# Designing a nanobody against a glutaredoxin domain-containing protein

The target is a glutaredoxin domain-containing protein from Alphaproteobacteria.

Target sequence: MGVEIYTKDSCMFCKKAKEMFQENGIPYQEHDVSTVAKFKAMQDRITGAKTVPQIIIDGHLIGGFEVLDAHKEAIFAKLKKTRASG

Starting nanobody, numbered sequentially along the chain: QVQLVESGGGLVQSGDSLRLSCTASGRISSFDFLGWYRQAPGKRRELVADINKDGMLYYADSVKGRFTISRDNTKDTVYLQMNSLKPEDTAVYYCNAVRLDLFETYWGKGTQVTVSS

Backbone model:
Amino acid sequence: MGVEIYTKDSCMFCKKAKEMFQENGIPYQEHDVSTVAKFKAMQDRITGAKTVPQIIIDGHLIGGFEVLDAHKEAIFAKLKKTRASG
Amino acid sequence: QVQLVESGGGLVQSGDSLRLSCTASGRISSFDFLGWYRQAPGKRRELVADINKDGMLYYADSVKGRFTISRDNTKDTVYLQMNSLKPEDTAVYYCNAVRLDLFETYWGKGTQVTVSS
Repeated sequence: MGVEIYTKDSCMFCKKAKEMFQENGIPYQEHDVSTVAKFKAMQDRITGAKTVPQIIIDGHLIGGFEVLDAHKEAIFAKLKKTRASG
Repeated sequence: QVQLVESGGGLVQSGDSLRLSCTASGRISSFDFLGWYRQAPGKRRELVADINKDGMLYYADSVKGRFTISRDNTKDTVYLQMNSLKPEDTAVYYCNAVRLDLFETYWGKGTQVTVSS
């Protein structure tokens, strides 16, 4: 399991989220949902999602940028710790 | 699985107070963060208030001095006391809990708060 980020083209918070993972050295899989069909597929997987980004860590939905940003220090500290042990 | 159920929303007038409650089906003391978010029509969901395991508090600038988050671990309940309500506070308010050991995040279904002028 790893990090997955659902994104759209020209999405500022998507860019900010990706930059946080990049700056912290945490690889992620990006899911572009810029088409209606792809956005709908995201909503089928993530019930209630209305915006991007949507961030999933180790199969668990963390939420959007607002949750990531609110807890970024704790989230990235945990991610670095679990990756360093491997 | 932890379920979060909000209550206490309603229609009030500007200047009124409301107290929101969020009751968890599991122990809230196990969460690293407990918080309240809100989403107004046409806007992104935003963090309003947050309390961590150590009791450290966060408030959005727009609610500082008016809102107070608290918790009662014996009732597994998180509260948001909302004083001096403004029409701009109109939103669906969501309870949120985060457990970092497995990156678990839980959301309530939300409770509507409507503040008329």

Every structure and binding effect here is a computational prediction, with no experimental measurement behind it.

## The CDR3 loop and CDR1

The first mutant puts phenylalanine in place of Asp101 in the binder's CDR3. The starting design has no reliable docking position, so the aspartate's partners are unknown. The mutation is predicted to weaken binding. The mutant cannot be placed reliably either, leaving no contacts to explain why.

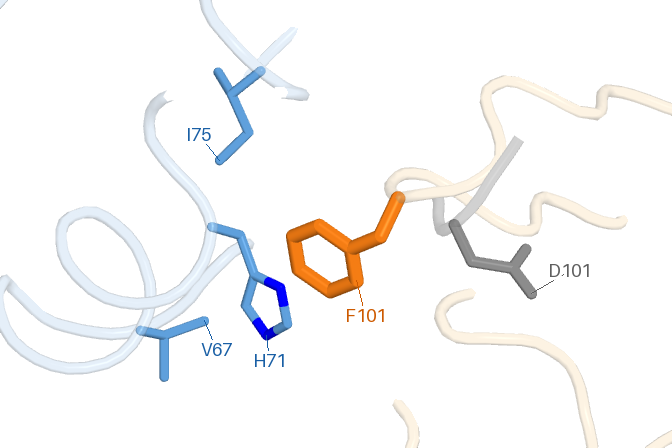
Phenylalanine (orange) in place of Asp101 (gray), with target Val67, His71 and Ile75 (blue) and the old binder overlaid on the new pose. Here and below, any dashes link polar atoms that lie close in one sampled model; a bond that most other predictions lack is treated as absent in the text.

Next comes isoleucine in place of Leu102, whose contacts are likewise unknown. We'd expect stronger binding than the starting design's, so this becomes the current lead. The binder now docks convincingly, with Ile102 grazing target His60. So light a contact explains little, though the β-branched side chain may help shape the loop.

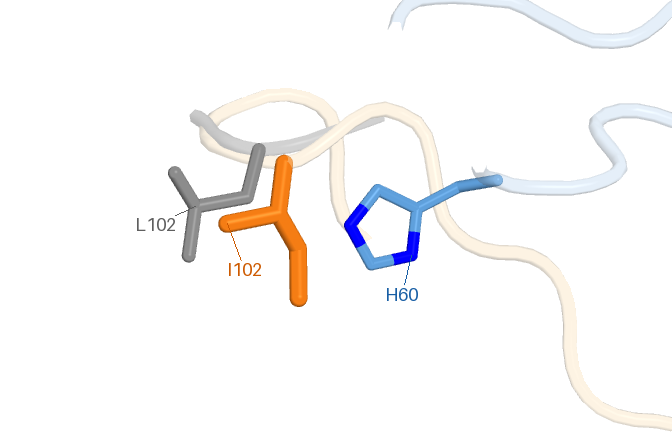
Isoleucine in place of Leu102, with target His60.

Tyrosine in place of Phe103 alters a CDR3 ring that rests against target Ile57, on a strand, and Lys78 and Leu79, on a helix. Set against the current lead, its predicted binding is inferior. Tyr103 trades target Leu79 for Ile62, while binder Thr105 loses its packing against that isoleucine. The hydroxyl probably fits poorly in this largely nonpolar site.

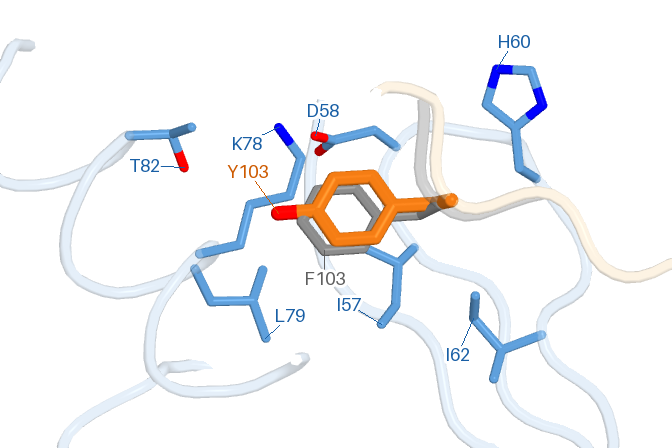
Tyrosine in place of Phe103, with target residues including Ile57, Ile62, Lys78 and Leu79.

Serine in place of Val98, a CDR3 residue that only brushes target Ile62 and His71, greatly weakens predicted binding. The binder no longer settles into a dependable position. Valine may matter more as a compact hydrophobic support for the loop than its light contacts suggest.

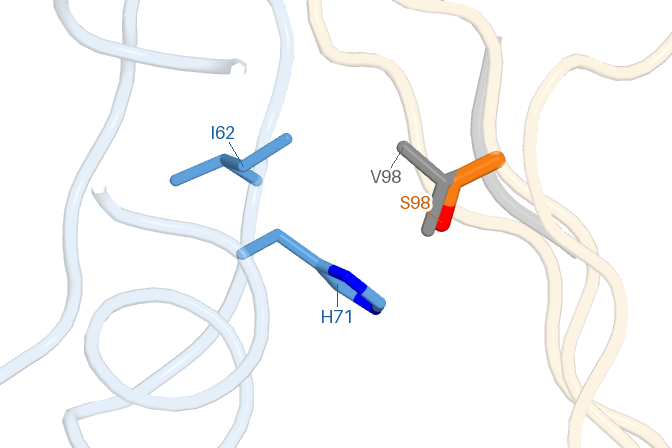
Serine in place of Val98, overlaid on the earlier design's pose, with target Ile62 and His71.

Leucine in place of Phe103 offers target Ile57, Lys78 and Leu79 an aliphatic side chain where they had a ring. We'd expect binding far weaker than the current lead's, and the docking becomes uncertain. Hydrophobicity alone seems insufficient without the ring's reach and flat face.

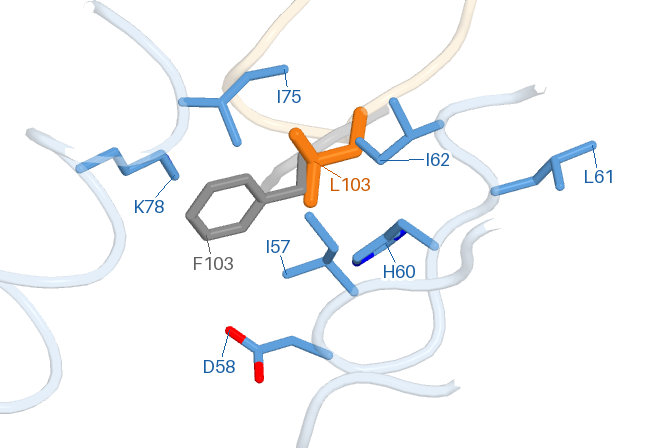
Leucine in place of Phe103, with target residues including Ile57, Ile62 and Lys78.

In CDR1, tryptophan in place of Phe33 enlarges a ring lying against the target's helical His71 and Ala74. Its computed binding is inferior to the current lead's. Trp33 keeps the histidine contact but loses the alanine, and a new hydrogen bond from binder Asp50 to target His71 apparently fails to compensate. The larger ring may sit less snugly on the helix.

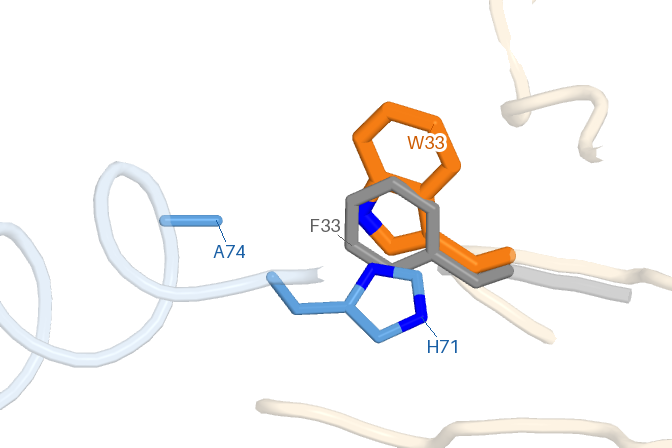
Tryptophan in place of Phe33, with target His71 and Ala74.

## Side chains facing the target's helices and strands

One mutant combines glutamate in place of Asp50, alanine in place of Leu100, lysine in place of Asp101 and tyrosine in place of Phe103. The old residues respectively graze target His71, pack against Ala74 and Ile75, brush Lys78, and nestle among Ile57, Lys78 and Leu79. Together the mutations greatly weaken predicted binding, and no clear docking remains. Tyr103 is unfavorable alone and trimming Leu100 plausibly costs packing, but the blame cannot be apportioned.

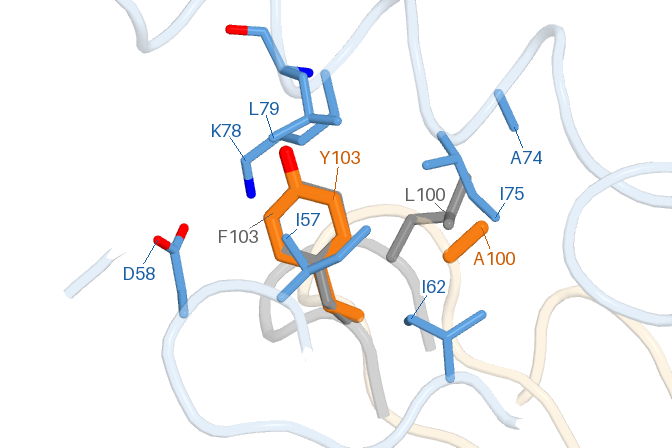
Tyrosine in place of Phe103 and alanine in place of Leu100, with target residues including Ile57, Ala74, Ile75 and Lys78.

Serine in place of Phe33 puts a small polar group where the ring meets target His71 and Ala74. We'd expect much weaker binding than the current lead's. The complex is too uncertain to read, but alongside the tryptophan result, this suggests a patch suited to a phenyl-sized side chain.

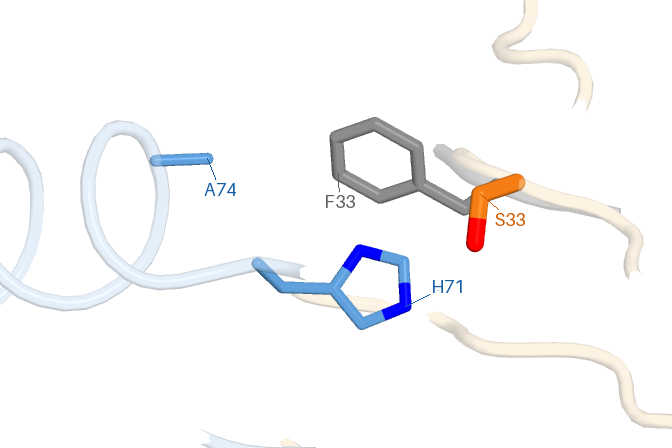
Serine in place of Phe33, with target His71 and Ala74.

Leucine in place of Thr105 changes a CDR3 residue that leans on target Ile62 and hydrogen-bonds to its backbone. Against the current lead, modelled binding is far inferior, with no trustworthy placement. Leucine has no hydroxyl and is probably too bulky this close to the target strand.

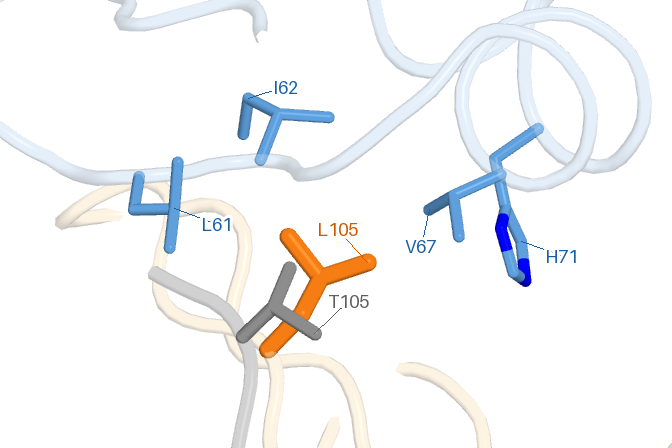
Leucine in place of Thr105, with target Leu61, Ile62, Val67 and His71.

Another combination has leucine in place of Phe33, proline in place of Asp50, serine in place of Leu100 and valine in place of Asp101. Between them, the old residues touch target His71, Ala74, Ile75 and Lys78. The set is predicted to weaken binding sharply, and the binder's position is unresolved. Lost packing along the helix is a reasonable guess, though no single mutation is isolated.

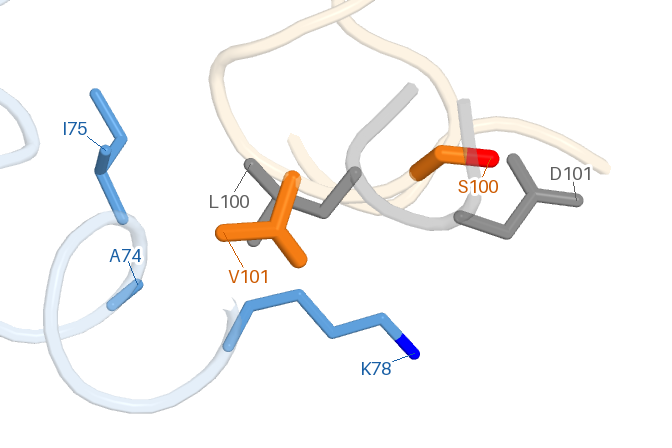
Serine in place of Leu100 and valine in place of Asp101, overlaid on the earlier design's pose, with target Ala74, Ile75 and Lys78.

Tyrosine in place of Leu100 swaps out the CDR3 side chain covering target Ala74 and Ile75. We'd expect binding to fall far below the current lead's. No dependable contacts emerge, but a long, rigid ring with a polar tip may suit this nonpolar patch poorly.

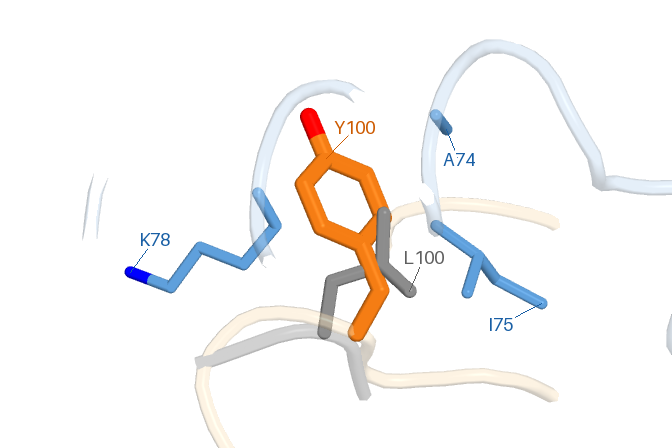
Tyrosine in place of Leu100, with target Ala74, Ile75 and Lys78.

Serine in place of Thr105 keeps the hydroxyl but removes a methyl from the residue that packs against and hydrogen-bonds to target Ile62. Compared with the current lead, its predicted binding is far superior, and it is carried forward with Ile102. Ser105 gives up the packing, keeps the hydrogen bond and adds a backbone-to-backbone bond with target Leu61. Less bulk probably lets the main chains pair, which also fits the leucine result.

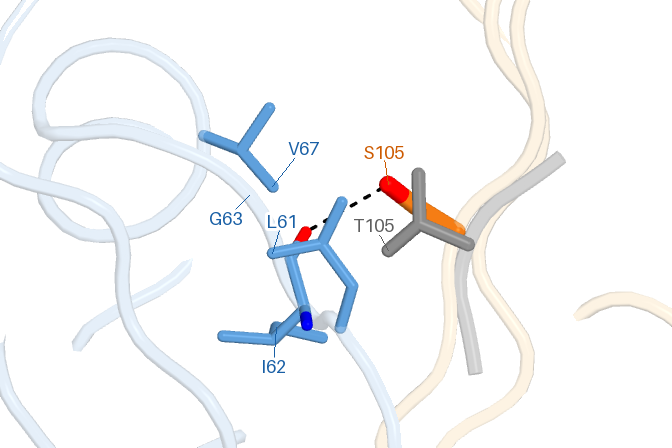
Serine in place of Thr105, with target Leu61, Ile62, Gly63 and Val67.

## The flanks of CDR3 and the neighboring loops

Tyrosine in place of Val98, which now lightly touches target Ile62, Val67 and His71, greatly weakens computed binding and leaves the docking in doubt. Since serine also fares badly here, the position seems to need a side chain that is both compact and nonpolar.

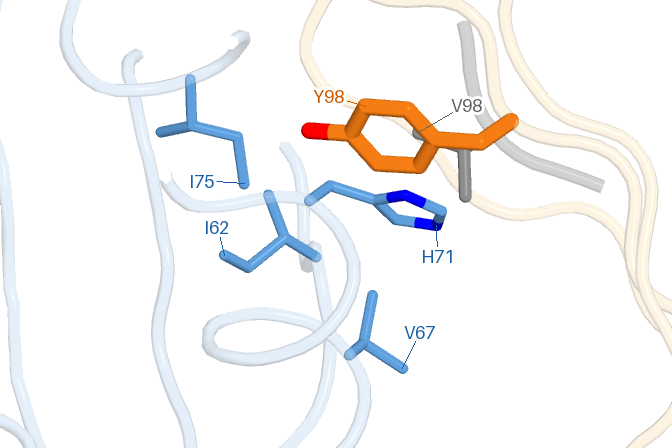
Tyrosine in place of Val98, with target Ile62, Val67, His71 and Ile75.

Arginine in place of Glu104 reverses the charge of a CDR3 residue that lies against target His60 and hydrogen-bonds to it. We'd expect stronger binding, and this mutant becomes the current lead. Arg104 keeps the packing but loses the hydrogen bond, so the contacts don't explain the gain. Reducing the loop's negative charge might contribute.

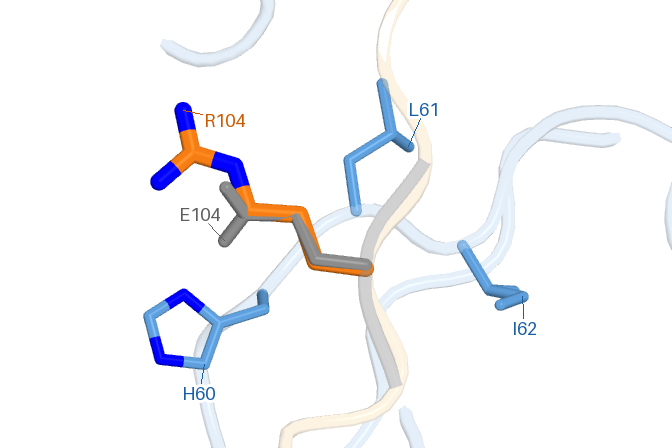
Arginine in place of Glu104, with target His60, Leu61 and Ile62.

Aspartate in place of Asn96 adds a charge at the base of CDR3, where the asparagine just reaches target Val67. Set against the current lead, predicted binding is far inferior, without a well-defined complex. The two side chains have similar shapes, so the likely cost is a charge in sheltered, nonpolar surroundings.

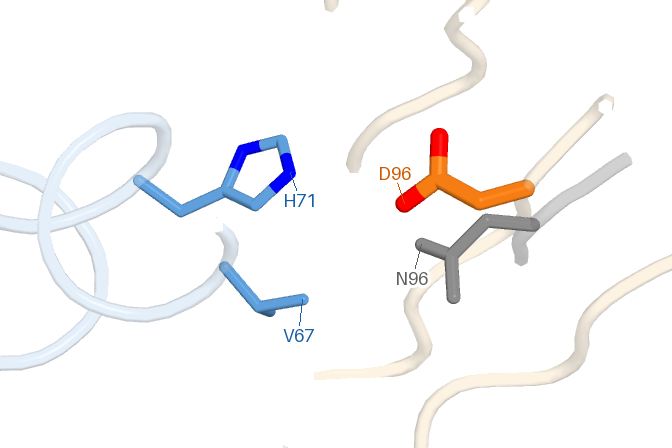
Aspartate in place of Asn96, with target Val67 and His71.

Phenylalanine in place of Asp50, a CDR2 residue skimming target His71, is predicted to weaken binding greatly. The binder shifts, Phe50 makes only glancing contact with target Ala70 and His71, and binder Ile102 loses the packing it now has against target His60. The ring appears to displace the binder while gaining little itself.

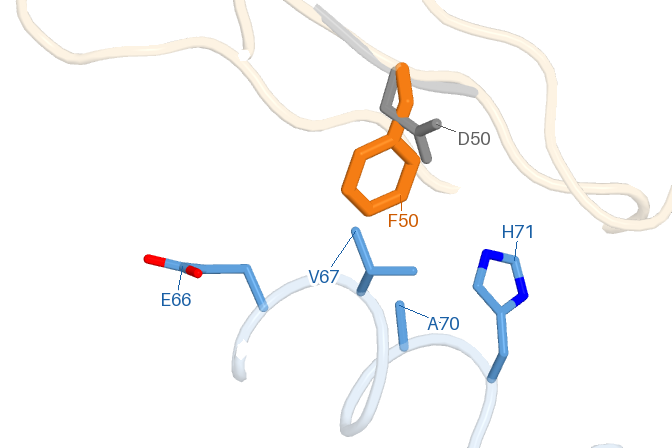
Phenylalanine in place of Asp50, with target Glu66, Val67, Ala70 and His71 and the old binder overlaid on the new pose.

The next mutant has aspartate in place of Ser30, proline in place of Leu57, arginine in place of Tyr58 and glycine in place of Ser105. The first three, in CDR1 and CDR2, have no consistent target contact, while Ser105 bonds to the backbones of target Leu61 and Ile62. We'd expect stronger binding than the current lead's, and all four are kept.

Asp30 and Pro57 still lack steady partners, but Arg58 hydrogen-bonds to the backbone of target Ala70. Gly105 retains only the main-chain bond to target Leu61. Binder Val98 and Phe103 now pack against target Ile62, and binder Trp107 against target Glu66. Glycine may allow a closer fit while arginine adds an anchor, but neither is tested alone.

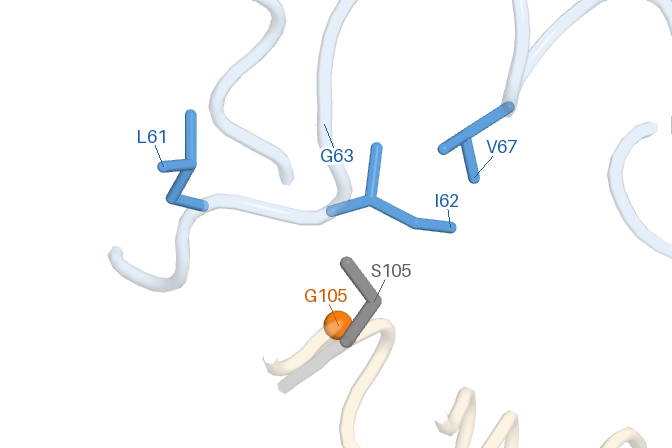
Glycine in place of Ser105, with target Leu61, Ile62, Gly63 and Val67.

Histidine in place of Phe103 changes the ring now seated among target Ile57, Ile62, Lys78 and Leu79. Its modelled binding is inferior to the current lead's. His103 loses target Ile62, binder Ile102 stops packing against target His60, and binder Arg44 loses its hydrogen bond to the backbone of target Val52. A smaller, more polar ring probably fills the site less well.

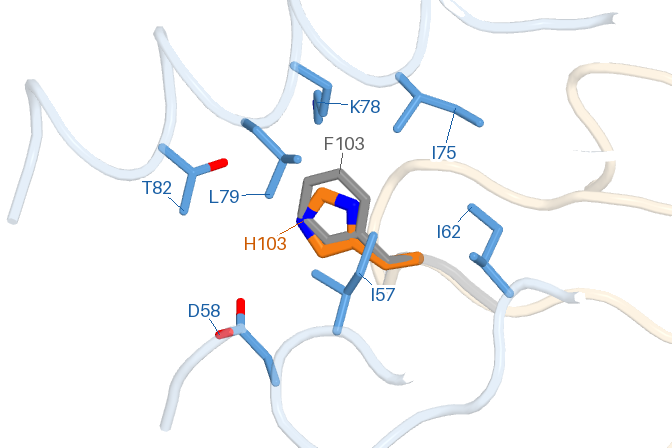
Histidine in place of Phe103, with target residues including Ile57, Ile62, Lys78 and Leu79.

A further mutant carries histidine in place of Phe33, lysine in place of Arg58, isoleucine in place of Asn96 and leucine in place of Arg104. The old residues respectively cover target His71 and Ala74, bond to Ala70's backbone, graze Val67 and rest on His60. The combination greatly weakens predicted binding and leaves no credible docking. Several contacts change at once, so the cause cannot be singled out.

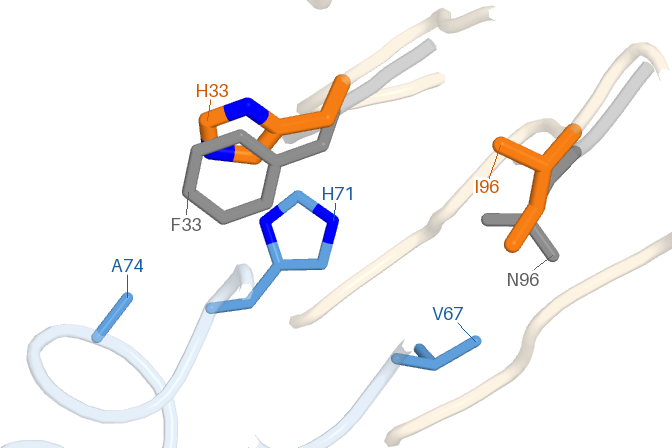
Histidine in place of Phe33 and isoleucine in place of Asn96, with target Val67, His71 and Ala74.

## The whole interface

The best design carries Asp30, Pro57, Arg58, Ile102, Arg104 and Gly105. It has a confidently modelled interface and is predicted to bind far better than the starting nanobody.

Its sequence: QVQLVESGGGLVQSGDSLRLSCTASGRISDFDFLGWYRQAPGKRRELVADINKDGMPRYADSVKGRFTISRDNTKDTVYLQMNSLKPEDTAVYYCNAVRLDIFRGYWGKGTQVTVSS

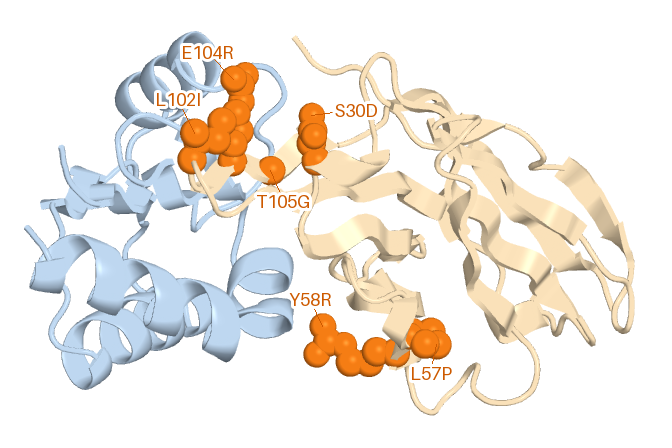
The final complex, with the target pale blue, the binder pale orange and side chains that differ from the start as orange spheres.

The predictions favor a CDR3 that runs close along the target's His60–Ile62 strand. That calls for a small residue at binder position 105 (serine, or glycine in the combination tested), with its backbone bonded to target Leu61. Binder Ile102 and Arg104 both lie against target His60.

They also favor closely fitted hydrophobic side chains on the binder: Phe103 among target Ile57, Ile62, Lys78 and Leu79, Phe33 on target His71 and Ala74, Leu100 on target Ala74, and Val98 on target Ile62.

Around this core, binder Arg58 bonds to the backbone of target Ala70. The framework contributes too, although no mutant tests it. Tyr37 and Trp107 pack against target Glu66, with which Arg45 forms a salt bridge. Trp107 also meets target Val67, and Arg44 contacts target Phe13 and Val52.

In the binder, the predictions argue against bulk at 50, 98 or 105, serine at 33 or 98, tyrosine at 100, a negative charge at 96, and replacing Phe33 or Phe103, even with the other aromatics tried.